Side-chain substitutions in a minibinder directed at a class-I glutamine amidotransferase

The binder covers a surface of the class-I glutamine amidotransferase from Methanosarcina siciliae that is built mainly from strands and loops, where nonpolar side chains lie alongside acidic and basic ones. The binder itself is a helical protein of 73 residues. Every structure described here, and every gain, loss or absence of change, is computed rather than measured.

Target sequence: MKIHCIRHVNFETPGTITEWIERKNHFLSTTHLYENESFPEIDTFDLLIVMGGPMNIYEYEKYPWLREEKAFLEKAIAGRKAVLGICLGAQLLADILKAEVFKNDSKEIGWFPVFAERTEKAEIPLLEGIPEKFLAFHWHGDTFSLPGGAKKLFESEACKNQGFTYENRVVGLQFHLEMSNETIGNVIENCRDELVEGRYIQKEDEMLNRPDLLKESEQLMFRLLDNLEKTITY

Starting binder sequence: MNEELRKEFYEEFKGLSDEEMREALKEVREQIREIMMAEQTTTDPEEIKELDKIEKILDIQLDILEKIQDERQ

Predicted complex (target, then binder):
């Protein structure tokens, strides 16, 4: 499978997704928007992965490439590509699918529970083998409404919409399962001013050096990627 | 056993006001978080079994509270 990744900032990487790609013998290409790299043709990849970033999706003056990125994502979705968006990436997908993106009532920063949608009579292939709840790493202040025609996947106490799928091939996740201790450390270093007092804001020492949480997150990331891969015709 | 416990919680929670429902949901979710975090740090097998038991009860409570909340919408 050919996988293309979009990165918005040097300190937010695909993390353990890279290990999954290597393990599956897939091919990875990357657009580094912070280095003014261009987007590939839609027909060159099967799966598009859109990473996080500290931007707001409407900061067009500061980040002019946002307009081109949204046009590219629209093209990928219209061309029936599989797309996974994480954090900022999920918000971009929600916007393209005509959902609202807005400031959440609370910031979520650190390890907090995520609850999978309970669908006793509905089957969601993406949720196969995913536990009903798990601890995930969060770092966000914005959220989104559920796009029309999408299925809700996840929620948390602080954030009603933590994940969605559209046509079982476009997936948005507001939280992170791809992080490593190093990448969490890098986000803390670059976004430390956001670590204020809050009900859903952990202190730095509560976020770092959590190997069991990181191991669980990796296993869940791989499960979701395996489930998404099953929906891709390539 | 879970079927009996679900019925008991449903009867207990169905009488809550909307405000009481929101507080109960908040409390149960916070307790679940605390249990999940405690499971990360404990190594005593008997304590792990007790945490698992408590977590299963909280999961049932959450499920019932969310069901009642959905019914009221």

In the starting model, helix 2 of the binder lays I32, R33, M36 and M37 over a patch formed by target F112, P113, K133, F134 and L135, while binder Q40 reaches target L213. Helix 3 supplies salt bridges, from E55 and D59 to target K133 and from D63 to target R118. Each variant is made from, and compared with, the best binder so far, called the reference.

Predicted engagement of the target intensifies with E to Y at position 66. The original glutamate, on helix 3, sits near the like charge of target E155, whereas the tyrosine rests against target R118. The gain plausibly comes from exchanging a repulsion for an aromatic ring that can lie along an arginine. This variant becomes the reference.

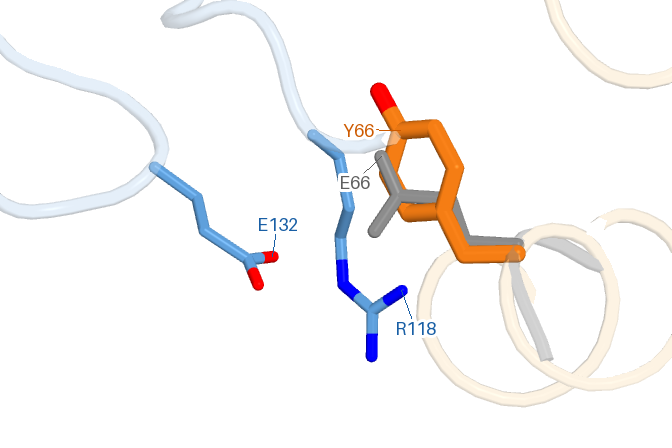
E to Y at position 66, with the old side chain in gray, the new one in orange and target R118 and E132 in blue. Throughout, dashed lines are the polar contacts of just the one model drawn; the description keeps to bonds found in a majority of the models.

Relative to the reference, E to R at position 55 together with Y to V at position 66 makes the modelled interaction much weaker. Both sites are on helix 3, where E55 pairs with target K133 and Y66 leans on target R118. The variant cannot be placed reliably on the target, so its contacts are unknown. Either the charge reversal or the loss of the ring could be responsible, and neither mutation is kept.

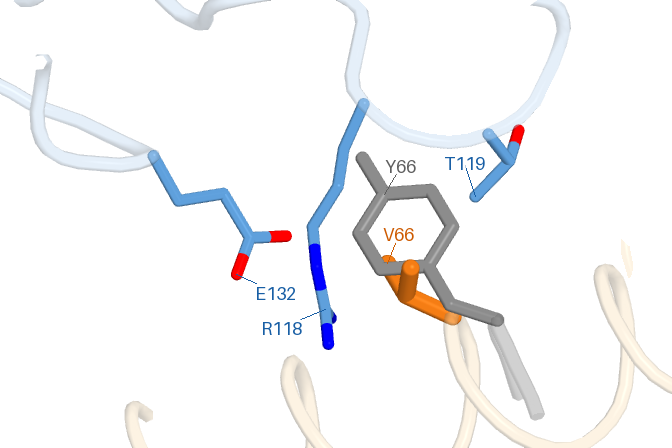
Y to V at position 66, shown with target R118, T119 and E132.

Once R to K at position 29 is introduced, the computed interaction strengthens. In the reference, this helix 2 arginine touches target F115 and forms a salt bridge with target E155. Lysine preserves both contacts and adds one with target E157. On helix 3, binder L62 now meets target R118 and binder Y66 hydrogen-bonds to target E155, suggesting that the smaller cation lets both helices settle more favorably. K29 is carried forward.

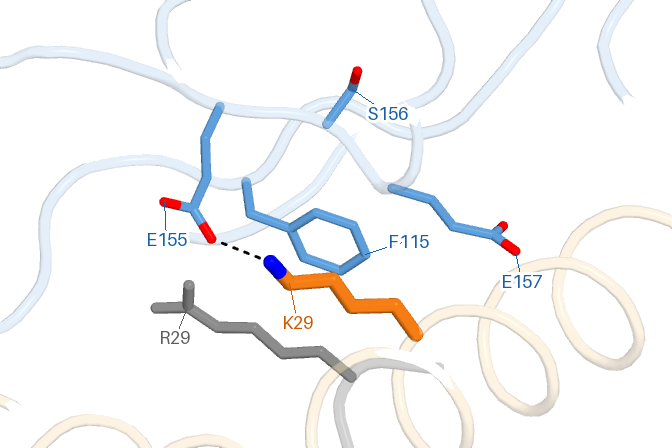
R to K at position 29, with target F115, E155, S156 and E157.

For E to G at position 11, the predicted verdict is an impaired binder. Neither residue at this helix 1 site makes lasting contact with the target, so the contacts do not explain the result. Glycine generally destabilizes helices, which may matter here. The reference retains E11.

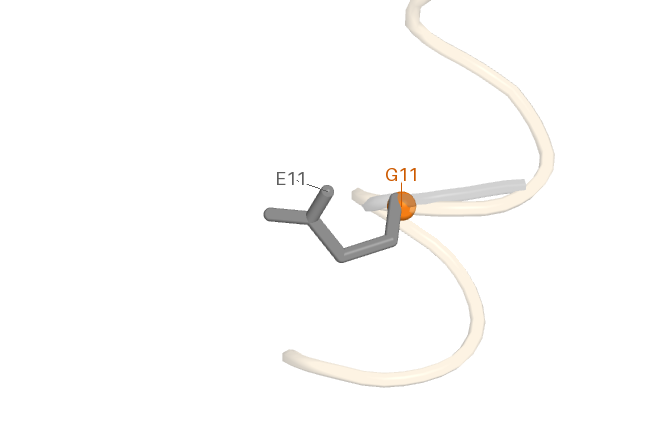
E to G at position 11, with no target residue near enough to be drawn.

Here Q to L at position 40, combined with Y to W at position 66, sharply lowers predicted binding. On helix 2, the leucine maintains the glutamine's contact with target L135 and adds target L213. The tryptophan lies against target F115 and R118 but lacks the tyrosine's hydrogen bond to target E155. Binder L62 and D70 also lose touch with target R118 and T119, respectively. The new nonpolar contacts apparently fail to compensate, although this variant cannot apportion the loss between the mutations. Both are discarded.

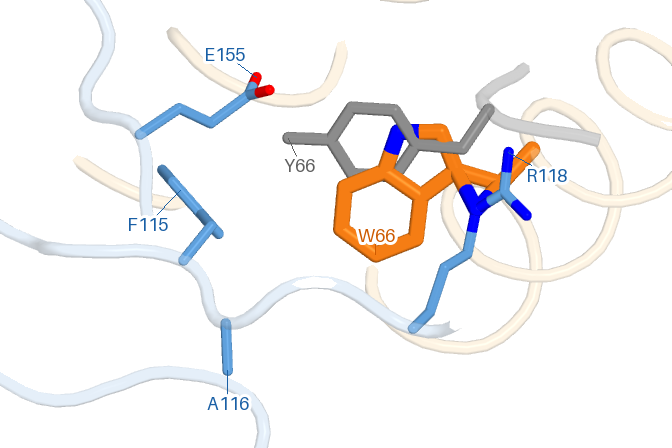
Y to W at position 66, with target F115, A116, R118 and E155.

E to A at position 30, together with M to W at position 37, appears to improve modelled binding greatly. Both lie on helix 2. Binder E30 forms a salt bridge with target R199 but also sits near acidic target E157, and alanine gives up the attraction and the repulsion alike. Binder M37 only grazes the target, whereas tryptophan presses against target W111, Q202, E206 and R210. The large indole may fill space that methionine leaves open, but the contribution of each mutation is not isolated. Both enter the reference.

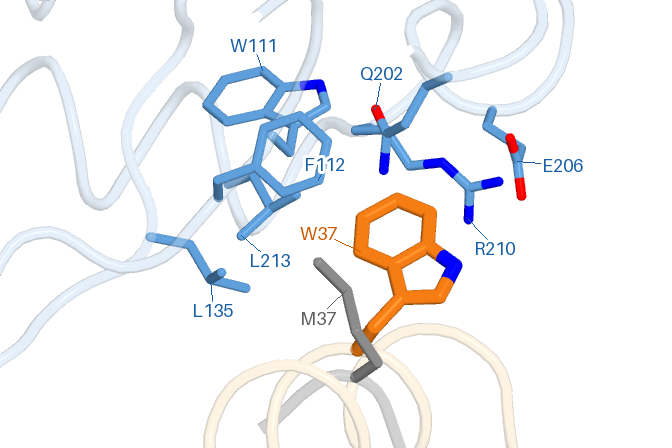
M to W at position 37, among target residues including W111, Q202, E206 and R210.

Computed engagement of the target wanes markedly with Q to L at position 40 alone. The glutamine lies against target L135 and L213, but the leucine is found against target A71, outside that patch. Contacts from binder W37 to target Q202 and from binder L62 to target R118 also disappear. Despite its nonpolar neighbors, the position seems to suit the longer, polar-tipped glutamine, which is retained.

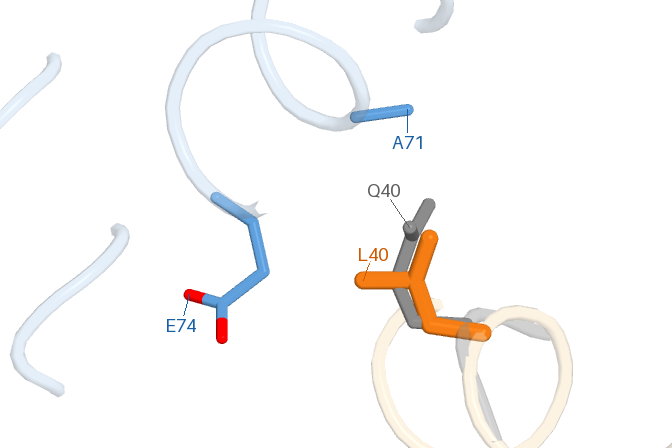
Q to L at position 40, with the old binder overlaid on the new pose beside target A71 and E74.

Compared with the reference, R to V at position 33 makes the predicted interaction far weaker. This helix 2 arginine stretches across target F112 and P113 and forms a salt bridge with target E157. Valine touches target P113, F115 and E157 but has no charge to offer. The binder shifts, and although its E34 gains a salt bridge to target R199, its W37 leaves target W111 and Q202 and its K29 leaves target E157. Arginine probably helps hold the helix in register, and it stays.

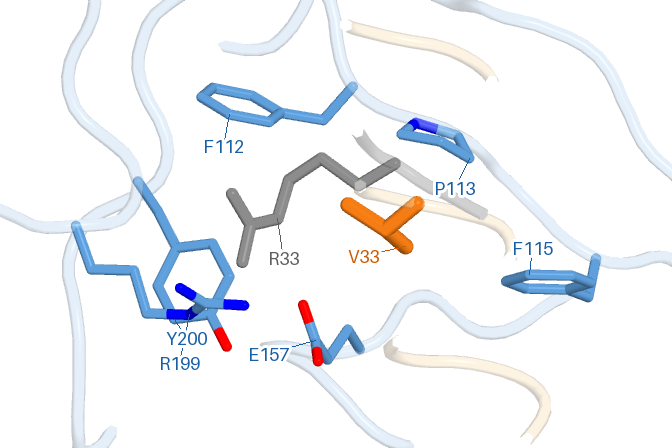
R to V at position 33, with target F112, P113, F115, E157, R199 and Y200.

Once I to A at position 35 and D to R at position 70 are introduced, the modelled interaction persists essentially unaltered. Position 35, on helix 2, has no stable target partner in either form. On helix 3, the hydrogen bond from D70 to target T119 gives way to simple packing by arginine, while binder E55 loses its packing against target K133. These changes seem to have little net effect, and the reference stands.

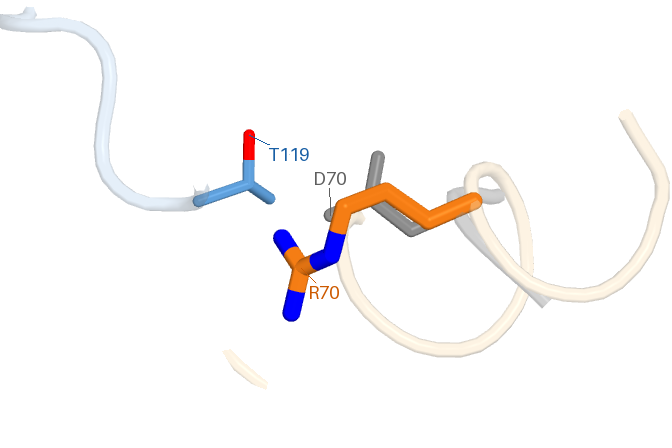
D to R at position 70, beside target T119.

For A to G at position 38 with Q to L at position 40, the computed verdict is a severely impaired binder. Position 38, on helix 2, makes no sustained target contact before or after. L40 loses the glutamine's contacts with target L135 and L213 without finding a regular partner, and binder W37 separates from target Q202. Glycine may loosen the helix, but the leucine alone already produces a large predicted loss. Neither is adopted.

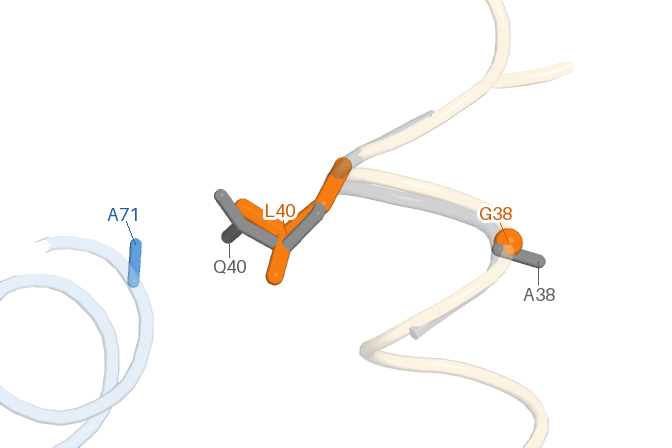
Q to L at position 40 and A to G at position 38, with the old binder overlaid on the new pose and target A71 drawn.

Here E to R at position 55, made on its own, greatly lowers expected binding. The glutamate lies along target K133 and pairs with its charge. With arginine, the binder adopts a different pose, in which the new side chain meets another cation, target R67. A positive charge facing target K133 probably disfavors the original arrangement, and could be enough to explain the earlier result with valine at position 66. E55 is kept.

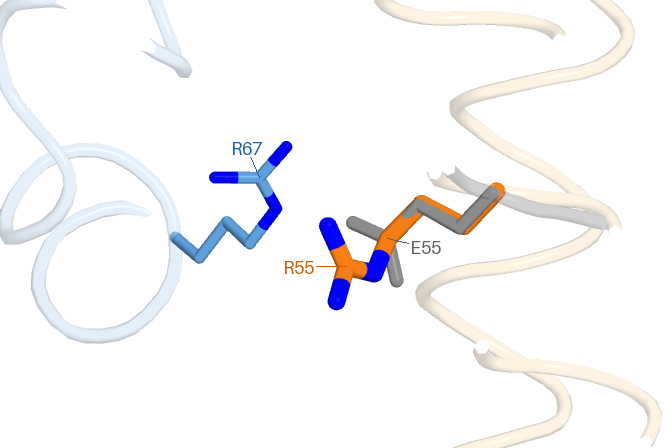
E to R at position 55, with the old binder overlaid on the new pose near target R67.

D to T at position 18, paired with D to R at position 70, appears to have no appreciable effect on predicted binding. Position 18, on helix 2, stays clear of the interface. R70 replaces the aspartate's hydrogen bond to target T119 with one to the backbone of target R118, and touches target T119 and K121. Binder R33 gains contact with target Y200, while binder Y66 loses packing against target E155. Position 70 again seems to accept either charge, and the reference is unchanged.

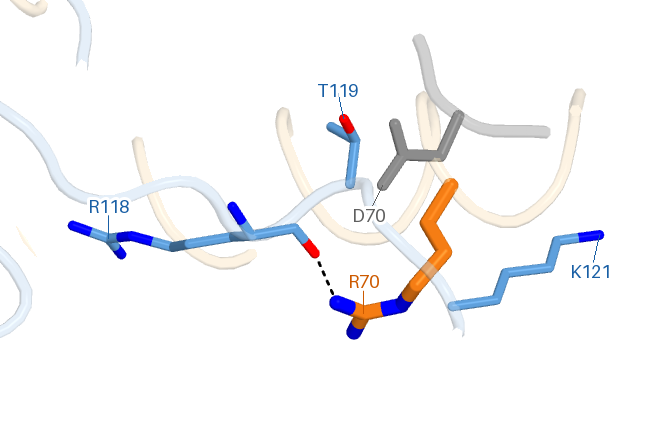
D to R at position 70, with target R118, T119 and K121.

Modelled engagement of the target wanes steeply with Q to L at position 40 and I to L at position 48. The binder docks differently, with L40 against target A71 rather than target L135 and L213. Position 48, on helix 3, has no persistent target contact with either side chain. The result resembles that of L40 alone, so the second mutation is not needed to explain it. Both are set aside.

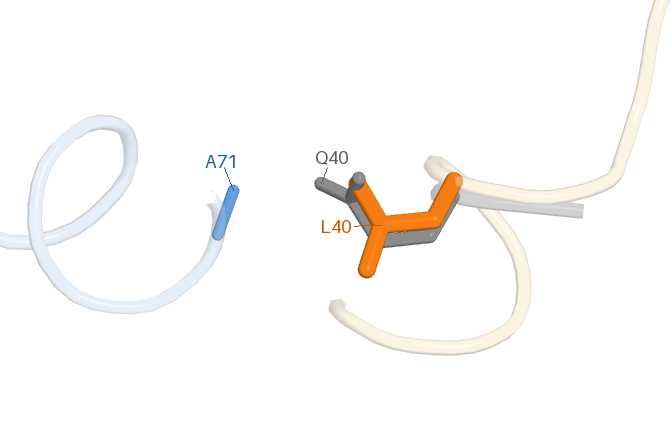
Q to L at position 40, with the old binder superposed on the new pose next to target A71.

Relative to the reference, R to Y at position 33 makes the computed interaction much weaker. Tyrosine still covers target F112 and P113 and also touches target E157 and Y200, but it cannot form the salt bridge to E157. Binder W37, L62 and Y66 lose packing against target E206, R118 and E155, respectively. Since both a small aliphatic residue and a large aromatic one fare poorly, the arginine's charge probably matters, even with positive target R199 nearby. R33 remains.

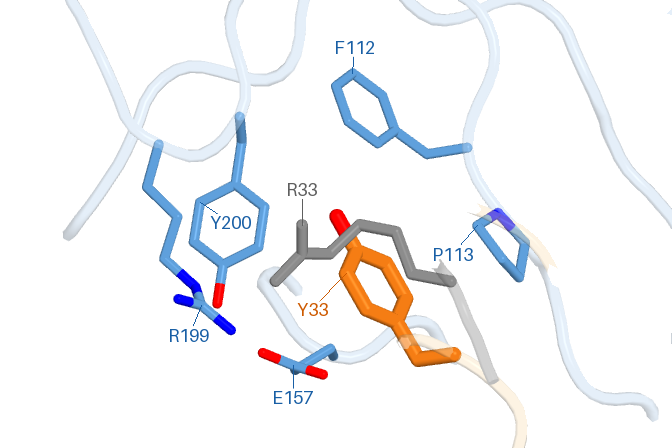
R to Y at position 33, with target F112, P113, E157, R199 and Y200.

Once M to L at position 1 is introduced, the predicted interaction stays about the same. This residue lies in the loop at the binder's amino terminus, and neither side chain engages the target consistently, which fits a neutral result. The mutation is not carried forward.

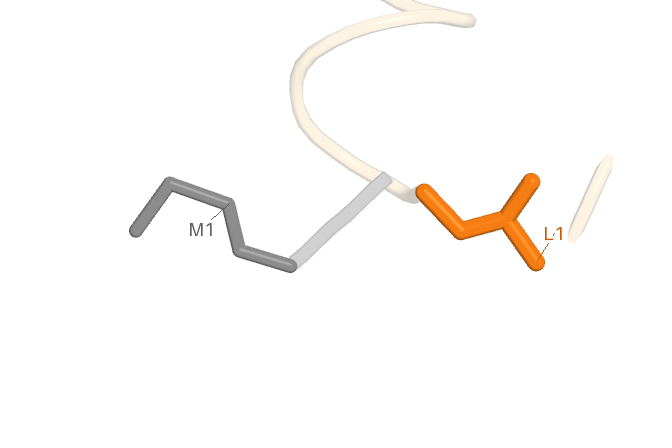
M to L at position 1, with no target residue close enough to appear.

For K to E at position 26, the modelled verdict is a strongly impaired binder. The helix 2 lysine only brushes target E157 and Y200, but glutamate places a negative charge near target E155. The binder slides, so that its K29 leaves target E157 and its R33 exchanges target F112 for F115. Repulsion from this acidic stretch is a likely cause, since charge can act even where direct contact is slight. The reference keeps K26.

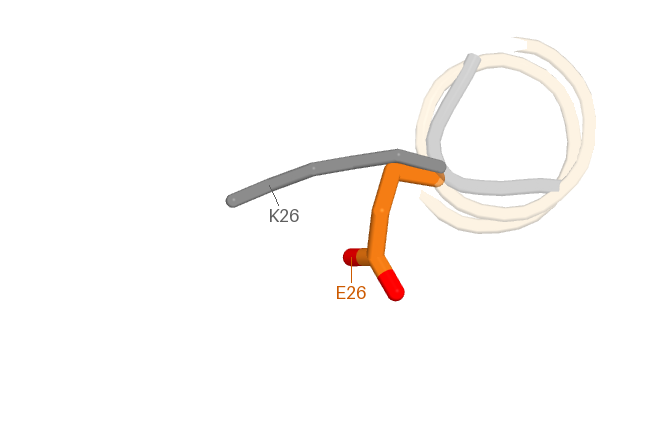
K to E at position 26, with the old binder overlaid on the new pose and no target residue near enough to be shown.

Here M to N at position 36, together with E to M at position 55, lowers predicted binding. In the reference, M36 on helix 2 nestles among target P113, K133, F134 and L135, and E55 pairs with target K133. The variant takes another pose, with N36 hydrogen-bonded to target R67 and M55 against target Y60 and R67. A short polar residue in a largely nonpolar site and a lost salt bridge could each disfavor the original pose, and their effects are not separated. Neither mutation is retained.

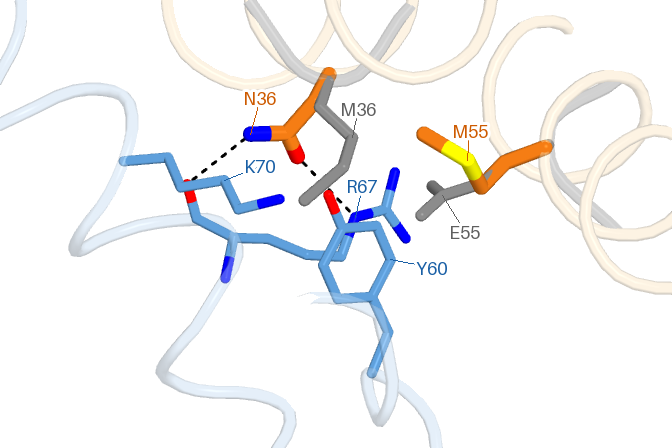
M to N at position 36 and E to M at position 55, with the old binder overlaid on the new pose near target Y60, R67 and K70.

The best design overall carries R to K at position 29, E to A at position 30, M to W at position 37 and E to Y at position 66. It is predicted to bind far better than the starting design, and its interface is modelled with confidence.

Final binder sequence: MNEELRKEFYEEFKGLSDEEMREALKEVKAQIREIMWAEQTTTDPEEIKELDKIEKILDIQLDILYKIQDERQ

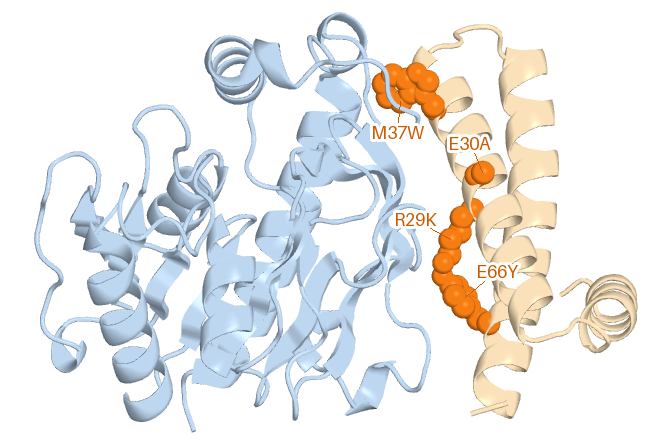
The whole final complex, with the target in pale blue, the binder in pale orange and the side chains that differ from the start as orange spheres.

On binder helix 2, the predictions favor substantial nonpolar side chains next to positive charges. I32 lies on target F115 and K133, and M36 covers target P113, F134 and L135. W37 reaches target W111, Q202, E206 and R210, although its benefit is seen only together with the small, neutral A30. K29 and R33 complement target E155 and E157, with lysine preferred at the first position and arginine at the second. Glutamine is favored over leucine at position 40, against target L135 and L213.

On helix 3, the favored design presents acids to the target's basic residues, E55 and D59 to K133 and D63 to R118. Binder L62 adds nonpolar contact with target F115 and R118, and Y66 offers a ring to target R118 and a hydrogen bond to target E155. Binder positions 1, 18, 35 and 70 tolerate the substitutions tried. The predictions argue against glutamate at position 26 or 66, arginine at position 55, an uncharged residue at position 33, leucine at position 40 and glycine at position 11, even though that helical site lies outside the interface.